# Minibinder design against Paenibacillus flagellatus ArdA

Target, the antirestriction protein ArdA (possibly one domain of it): MVEIKVYISNLAKYNDGELVGDWITLPTDSEILESFIEKILGEDDEYAIHDYEAFFSIYEFDNPYKLNELLQQLKSYDSRLIQSLFYNLSSLEDVLRVLGSGEYSCYYDMESMQDVGL

Starting binder, 93 residues: NKLIEEKKEVKEEIDKVQEVLQRAWRIYRRLMILLEKLKEKLKDDDDDDEELEEQIKQIEKMIRIVREAIQKVREILKELKKELEEVEEKINQ

Structure prediction before any mutation:
Amino acid sequence: MVEIKVYISNLAKYNDGELVGDWITLPTDSEILESFIEKILGEDDEYAIHDYEAFFSIYEFDNPYKLNELLQQLKSYDSRLIQSLFYNLSSLEDVLRVLGSGEYSCYYDMESMQDVGL
Amino acid sequence: NKLIEEKKEVKEEIDKVQEVLQRAWRIYRRLMILLEKLKEKLKDDDDDDEELEEQIKQIEKMIRIVREAIQKVREILKELKKELEEVEEKINQ
Repeated sequence: MVEIKVYISNLAKYNDGELVGDWITLPTDSEILESFIEKILGEDDEYAIHDYEAFFSIYEFDNPYKLNELLQQLKSYDSRLIQSLFYNLSSLEDVLRVLGSGEYSCYYDMESMQDVGL
Repeated sequence: NKLIEEKKEVKEEIDKVQEVLQRAWRIYRRLMILLEKLKEKLKDDDDDDEELEEQIKQIEKMIRIVREAIQKVREILKELKKELEEVEEKINQ
């Protein structure tokens, strides 16, 4: 199962010289993610991702709701297959597209040979 | 071909700059946490606070320096992402 962590920051508070933010593990229930971000924002309306723990890069203004949705769709797939496809494709959207099309046998065989040093 | 190699080089540079930015955000958070602890200690200490006030002043200076560095790194990253988009557009032609 693929899990990541992101640190969500209140950007208005950051710009005001305050530290307001926290870590959350994805994927999670969409209502839990929404409540988490609402708590961080309070009355403000801008957040950013200022840190992460993941096997791929996550940028400051990436959408955590979209990321959560992608990771939810990836739950049923083998984590080694996901990471092998990502190594070749560099995009979670592309990984999902290939998994849905059934063409991943080619990529899995290539990546498996690279991983084991064949 | 040369465009595919250029794309790879830009992506590698983006990854390096992203790591710098991530470290800068971590330093910023650590300094902010330290600043908060020092300010709480100042509230509890009614006696000779001159050394503590100087420590707070130095931490605040370090925070300003890190915020400026973060801004500069964010600008570099923005330019690199624009360069990547331009290379990708040329490849798709």

The site on the target includes a helix bearing Tyr14, strand residues Tyr7, His50, Asp51 and Tyr52, and loops spanning Gly17 to Leu19 and Ser57 to Glu60. The binder meets it mainly with helix 1, aided by helix 2. All structures are models, and every verdict on binding comes from a computed interface score rather than a measurement.

Each candidate is built on and compared with the template, the best design so far. Changes always refer to binder residues.

## R26G and R74H

With R26G and R74H, the candidate is a poorer predicted binder. Glycine in helix 1 loses Arg26's salt bridge to target Asp51, while histidine in helix 2 reduces Arg74's salt bridge with target Glu60 to a hydrogen bond. Weaker charge pairing is a plausible cause, as is glycine's low helix propensity.

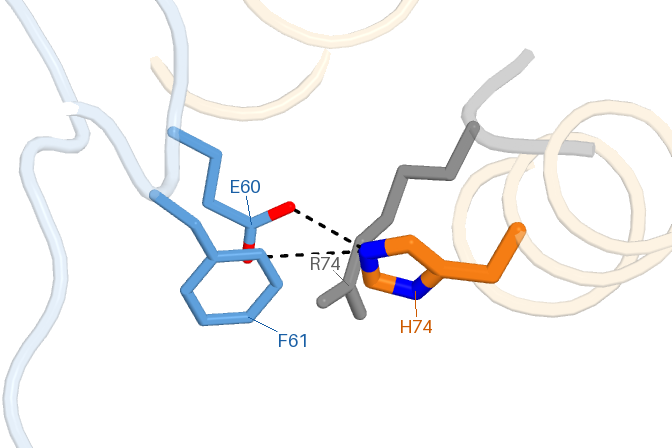
R74H beside target Glu60 and Phe61, with the old side chain gray, the new one orange and target residues blue. Here and below, any dashes link polar atoms that lie close in one sampled model; the text counts only contacts that most of the models share.

## W25Q

W25Q is predicted to destabilize the complex greatly. In helix 1, Trp25 packs against target Tyr14 and His50. Glutamine keeps the His50 contact and hydrogen bonds to target Tyr14 and Glu60, but these polar links apparently cannot replace a broad aromatic face.

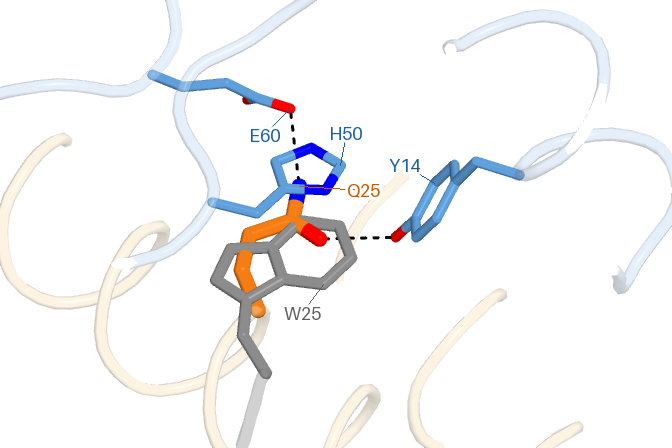
W25Q with target Tyr14, His50 and Glu60.

## Q18Y

Predicted affinity is lower with Q18Y. The binder's Gln18, in helix 1, hydrogen bonds to the backbone of target Ile58 and packs against Tyr59. Tyrosine keeps both interactions and reaches target Glu60, but binder Gln22 loses its bond to the target's Tyr52 backbone. The ring may be too bulky to let its neighbors settle.

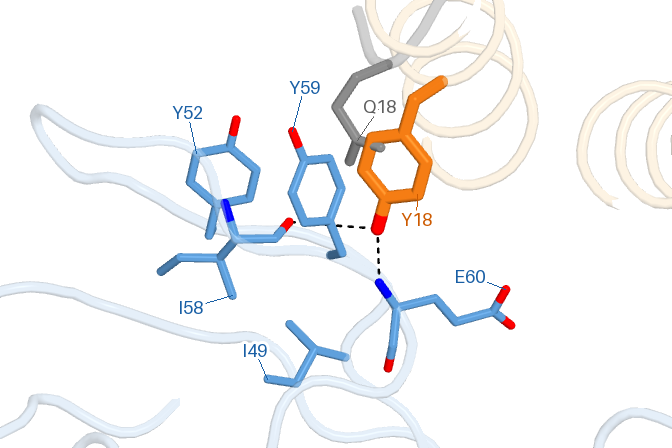
Q18Y with target Ile49, Tyr52, Ile58, Tyr59 and Glu60.

## Q18W and R26K

Together, Q18W and R26K are predicted to be deleterious. Lysine preserves the salt bridge to target Asp51, and tryptophan spreads across target Ile58 to Glu60. However, binder Gln22 loses its hydrogen bonds to target Asp51 and Tyr52. Crowding at position 18 would again fit, though the lysine may contribute.

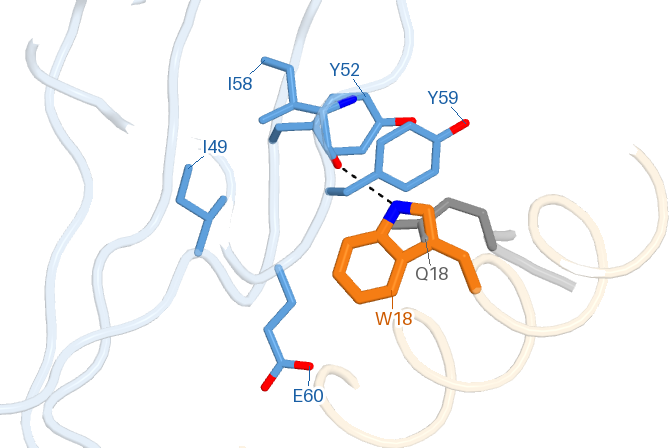
Q18W with target Ile49, Tyr52, Ile58, Tyr59 and Glu60.

## R29A

R29A gives a far poorer predicted binder. Arg29, in helix 1, packs against target Tyr7, Leu19 and Asp51 and forms a salt bridge with the aspartate. Alanine merely grazes Leu19. The site seems to need arginine's combination of reach and positive charge.

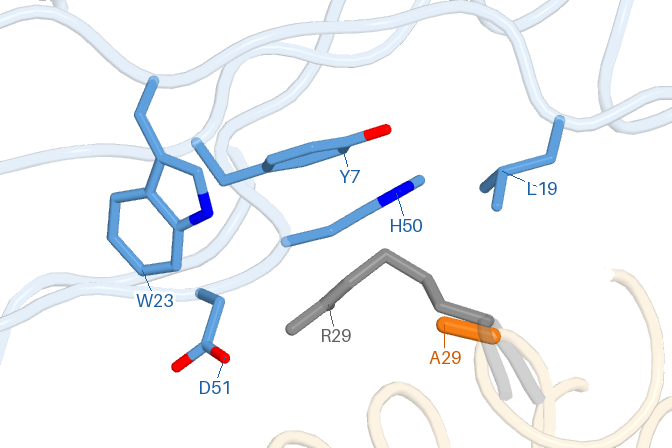
R29A with target Tyr7, Leu19, Trp23, His50 and Asp51.

## K11E, I14V, D15Y and Y28S

Combining K11E, I14V, D15Y and Y28S lowers predicted affinity sharply. All lie in helix 1. Positions 11 and 15 have marginal contacts at most, and Val14 packs on target Tyr59 as isoleucine does. Serine replaces Tyr28's packing on target Tyr14 with a hydrogen bond, making the lost ring a likely, though unproven, cause.

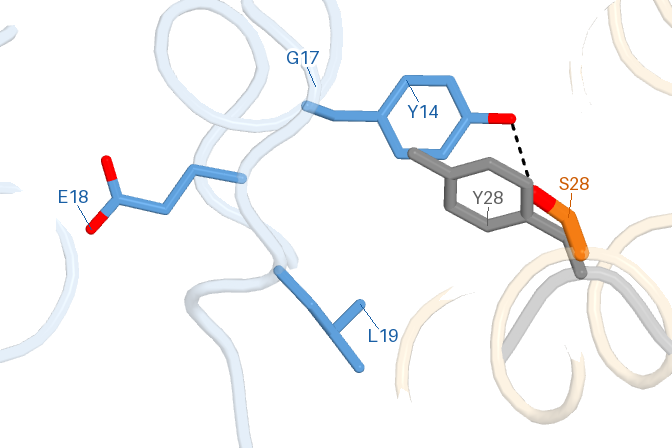
Y28S with target Tyr14, Gly17, Glu18 and Leu19.

## K11Q, Q18E, R29E and R67T

The set K11Q, Q18E, R29E and R67T is predicted to be strongly deleterious. No reliable binding geometry emerges, so the new contacts are unknown. Glutamate at 29 would face target Asp51 with a like charge, and threonine in helix 2 may be too short to reach target Tyr14 as Arg67 does.

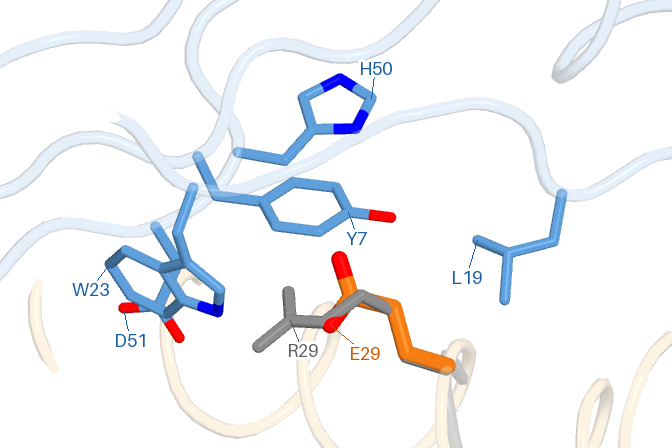
R29E laid onto the template's pose, with target Tyr7, Leu19, Trp23, His50 and Asp51.

## W25F and K81F

W25F with K81F yields a better predicted binder. Phe25 retains the packing on target Tyr14 and His50 and adds Glu60. In helix 2, Phe81 replaces lysine against target Tyr59. Both rings plausibly suit their aromatic partners, but their contributions cannot be separated. This candidate becomes the template.

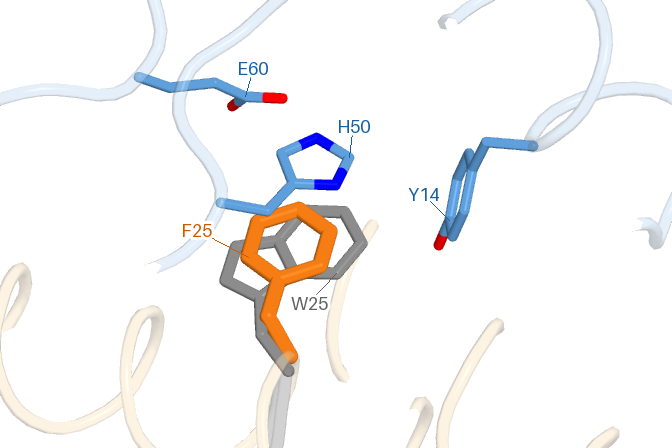
W25F with target Tyr14, His50 and Glu60.

## Y28F

Y28F is predicted to destabilize the complex. Phenylalanine packs on target Tyr14 just as tyrosine does, so the contacts do not explain the decline. The missing hydroxyl may matter beside the target's Gly17 loop.

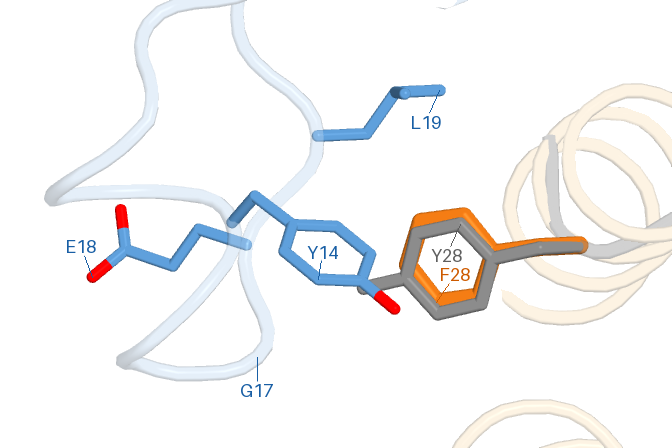
Y28F with target Tyr14, Gly17, Glu18 and Leu19.

## F25I and I33L

Predicted affinity is much lower with F25I and I33L. The model cannot place this binder with confidence. In the template, Ile33 only brushes target Leu19, whereas Phe25 lies against Tyr14, His50 and Glu60. Replacing that flat ring with a branched side chain seems the likelier problem.

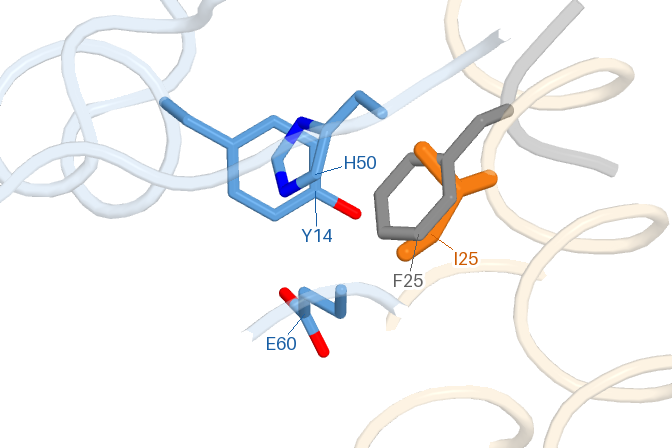
F25I with target Tyr14, His50 and Glu60.

## R67Q

R67Q makes a poorer predicted binder. The template's Arg67 hydrogen bonds to the backbone of target Tyr14 and Asn15 and packs on Tyr14. Glutamine keeps the Tyr14 interactions but loses Asn15, perhaps because it is shorter and has fewer donors.

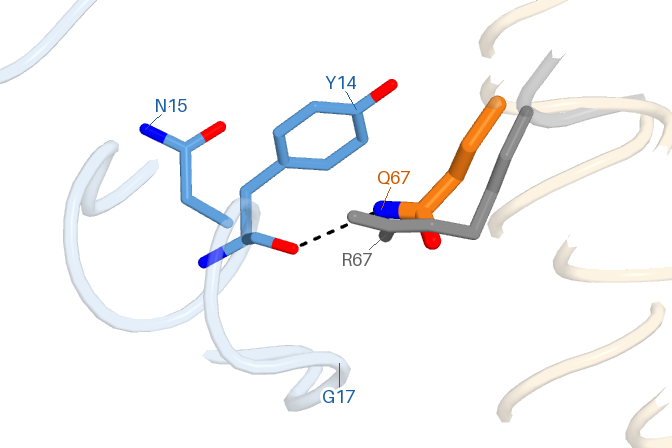
R67Q with target Tyr14, Asn15 and Gly17.

## F25L, Y28F, I59V and R67Q

The candidate carrying F25L, Y28F, I59V and R67Q is far inferior by the predicted score. Its placement on the target is uncertain. Y28F and R67Q are each unfavorable alone in this template, and leucine removes the ring at 25, so the surface facing target Tyr14 is probably weakened throughout. Binder Ile59, in helix 2, has no persistent target contact to lose.

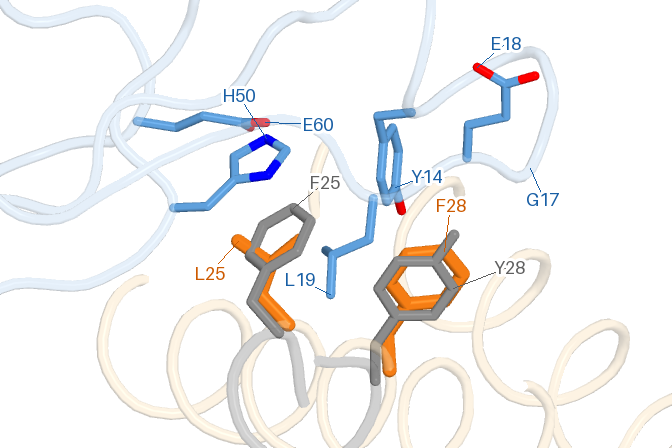
F25L and Y28F with target Tyr14, Gly17, Glu18, Leu19, His50 and Glu60.

## I14V, R26K, M32K and R74K

I14V, R26K, M32K and R74K together lower predicted affinity. Lys26 and Lys74 keep the salt bridges to target Asp51 and Glu60, but Val14 no longer holds contact with target Tyr59. In helix 1, Lys32 trades methionine's packing on target Glu18 for a bond to the Gly17 backbone, while staying against Leu19. Reduced packing may explain the result.

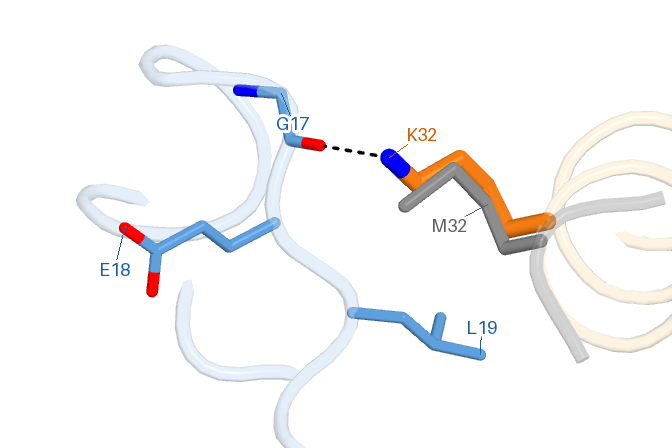
M32K with target Gly17, Glu18 and Leu19.

## Q18N

Q18N is predicted to stabilize the complex. Asparagine keeps glutamine's bond to the backbone of target Ile58 and its packing on Tyr59, while binder Arg29 gains a bond to the target's His50 backbone. The shorter amide may let helix 1 seat more closely, consistent with the results for large rings here. Asn18 joins the template.

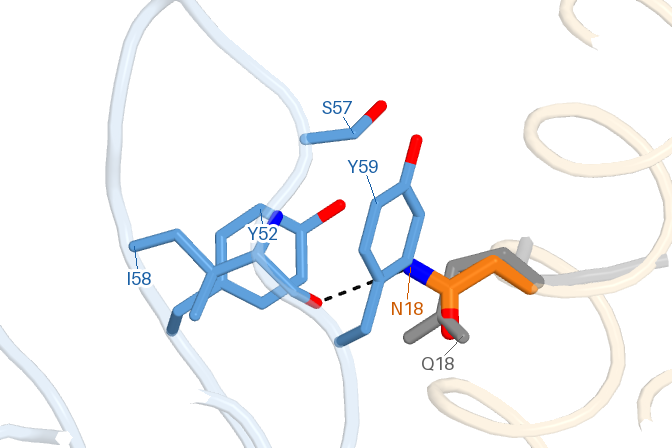
Q18N with target Tyr52, Ser57, Ile58 and Tyr59.

## L77M

L77M is predicted to be neutral. Leu77, in helix 2, makes no lasting target contact, and methionine only skims target Tyr59. Binder Ile70 gains packing on target Tyr14, apparently to little effect. The template keeps leucine.

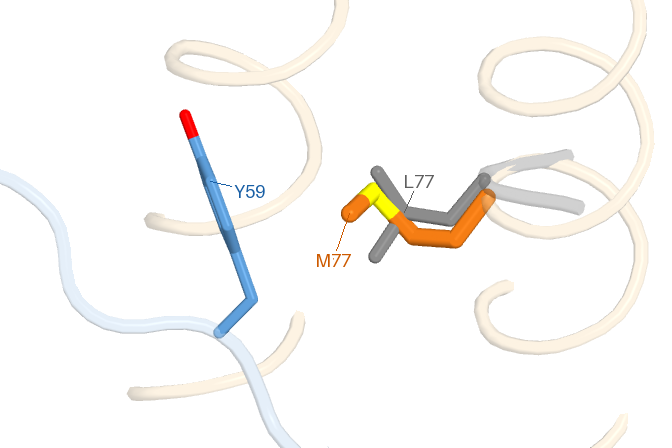
L77M with target Tyr59.

## L21M and F25I

The pair L21M and F25I produces a much poorer predicted binder. In helix 1, Met21 packs on target Glu60, which leucine scarcely reaches. Ile25 retains target His50 but loses Tyr14 and Glu60. This supports the inference that position 25 needs a ring to span those residues.

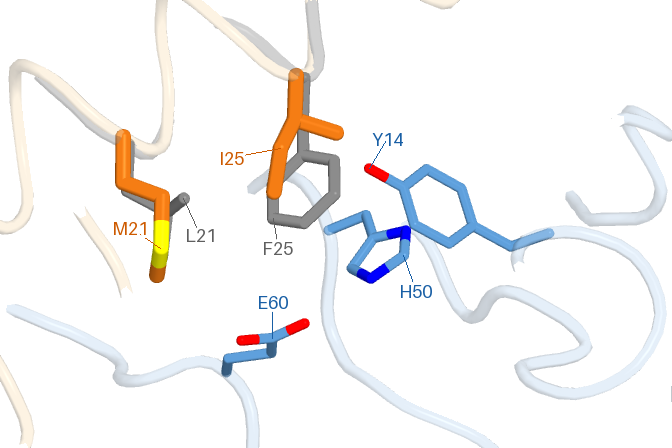
F25I and L21M with target Tyr14, His50 and Glu60.

## Q22M, M32A, K39R and R67Q

Predicted affinity is higher with Q22M, M32A, K39R and R67Q. In helix 1, Met22 gives up glutamine's hydrogen bonds to target Asp51 and Tyr52 and packs among His50, Tyr52 and Tyr59, rings well suited to a flexible nonpolar chain. Ala32 leaves target Glu18 but keeps Leu19, perhaps making room for binder Tyr28, which now bonds to the target's Gly17 backbone.

Arg39, like the lysine it replaces, has no steady partner on the target, and Gln67 again loses target Asn15. Since R67Q alone is unfavorable in an earlier template, the other changes may be compensating for it, although none is tested singly. All four enter the template.

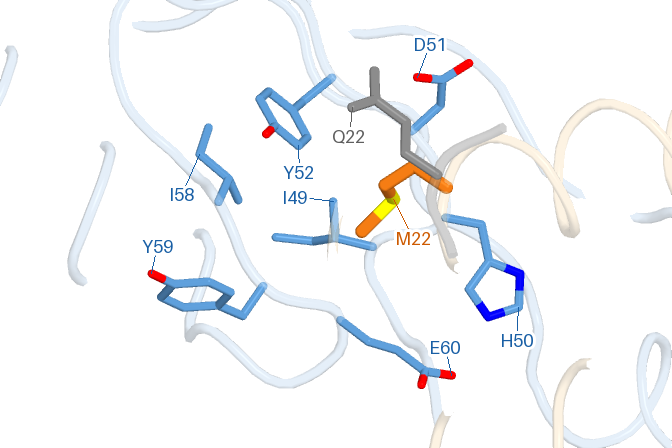
Q22M with target Ile49, His50, Asp51, Tyr52, Ile58, Tyr59 and Glu60.

## F81Y

F81Y leaves predicted affinity essentially unchanged. Phenylalanine packs on target Tyr59, whereas tyrosine makes only glancing contact, which suggests that close packing here is not critical. Phe81 stays in the template.

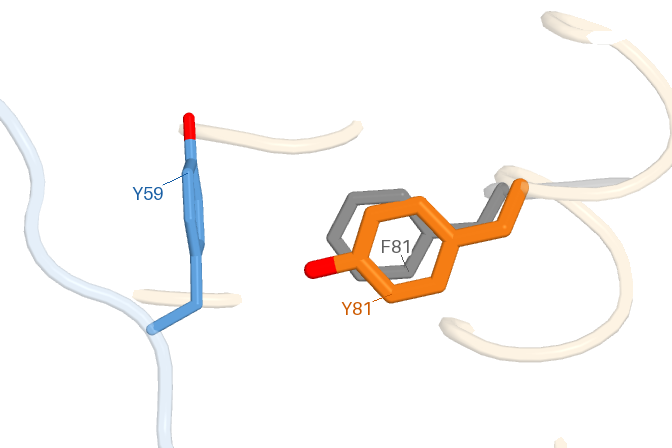
F81Y with target Tyr59.

## N18W, Y28F, R29F and F81D

N18W, Y28F, R29F and F81D are jointly predicted to destabilize the complex severely. No dependable model of the interface results. Phe29 cannot form a salt bridge with target Asp51, and Phe28 lacks the hydroxyl that presumably bonds to the target's Gly17 and Glu18 backbone. Trp18 restores bulk beside target Ile58, while Asp81 would put a charge against target Tyr59. Any of these could contribute.

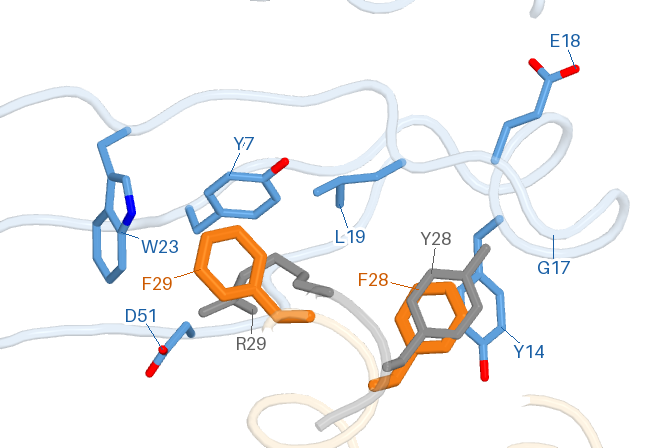
R29F and Y28F with target Tyr7, Tyr14, Gly17, Glu18, Leu19, Trp23 and Asp51.

## The resulting design

The best design carries Q18N, Q22M, W25F, M32A, K39R, R67Q and K81F. It is a far better predicted binder than the starting design, and its interface is modelled with confidence.

Final sequence: NKLIEEKKEVKEEIDKVNEVLMRAFRIYRRLAILLEKLREKLKDDDDDDEELEEQIKQIEKMIRIVQEAIQKVREILKELFKELEEVEEKINQ

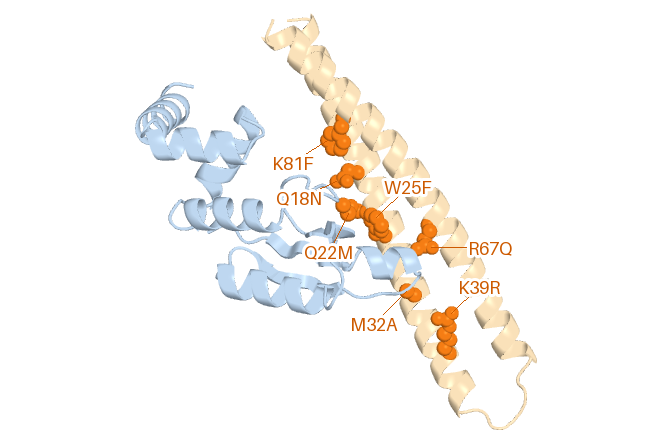
The final complex, with the target pale blue, the binder pale orange and side chains that differ from the start as orange spheres.

## What the predictions favor against ArdA

The predictions favor an interface centered on binder positions 25, 28 and 29. Position 25 suits an aromatic ring across target Tyr14 and His50, with phenylalanine in the best design. Position 28 prefers tyrosine, which packs on target Tyr14 and can bond to the adjacent loop backbone. Position 29 calls for arginine, lying against target Tyr7 and Leu19 and pairing with Asp51.

Around this core, the models favor a short amide at 18 for the target's Ile58 backbone. The best design also places methionine at 22 among the target's aromatic residues, alanine at 32 against target Leu19, and Ile14 and Phe81 against target Tyr59. It keeps positive charges at 26 and 74 for target Asp51 and Glu60. These choices are less certain because they are mostly tested in combination. At 67, arginine is preferred in the direct comparison, although the best design tolerates glutamine.

The predictions argue against large rings at 18, glutamine or aliphatic residues at 25, and replacing Tyr28 or Arg29. Extra contacts alone are a poor guide, since a side chain that touches more of the target can still lower predicted affinity.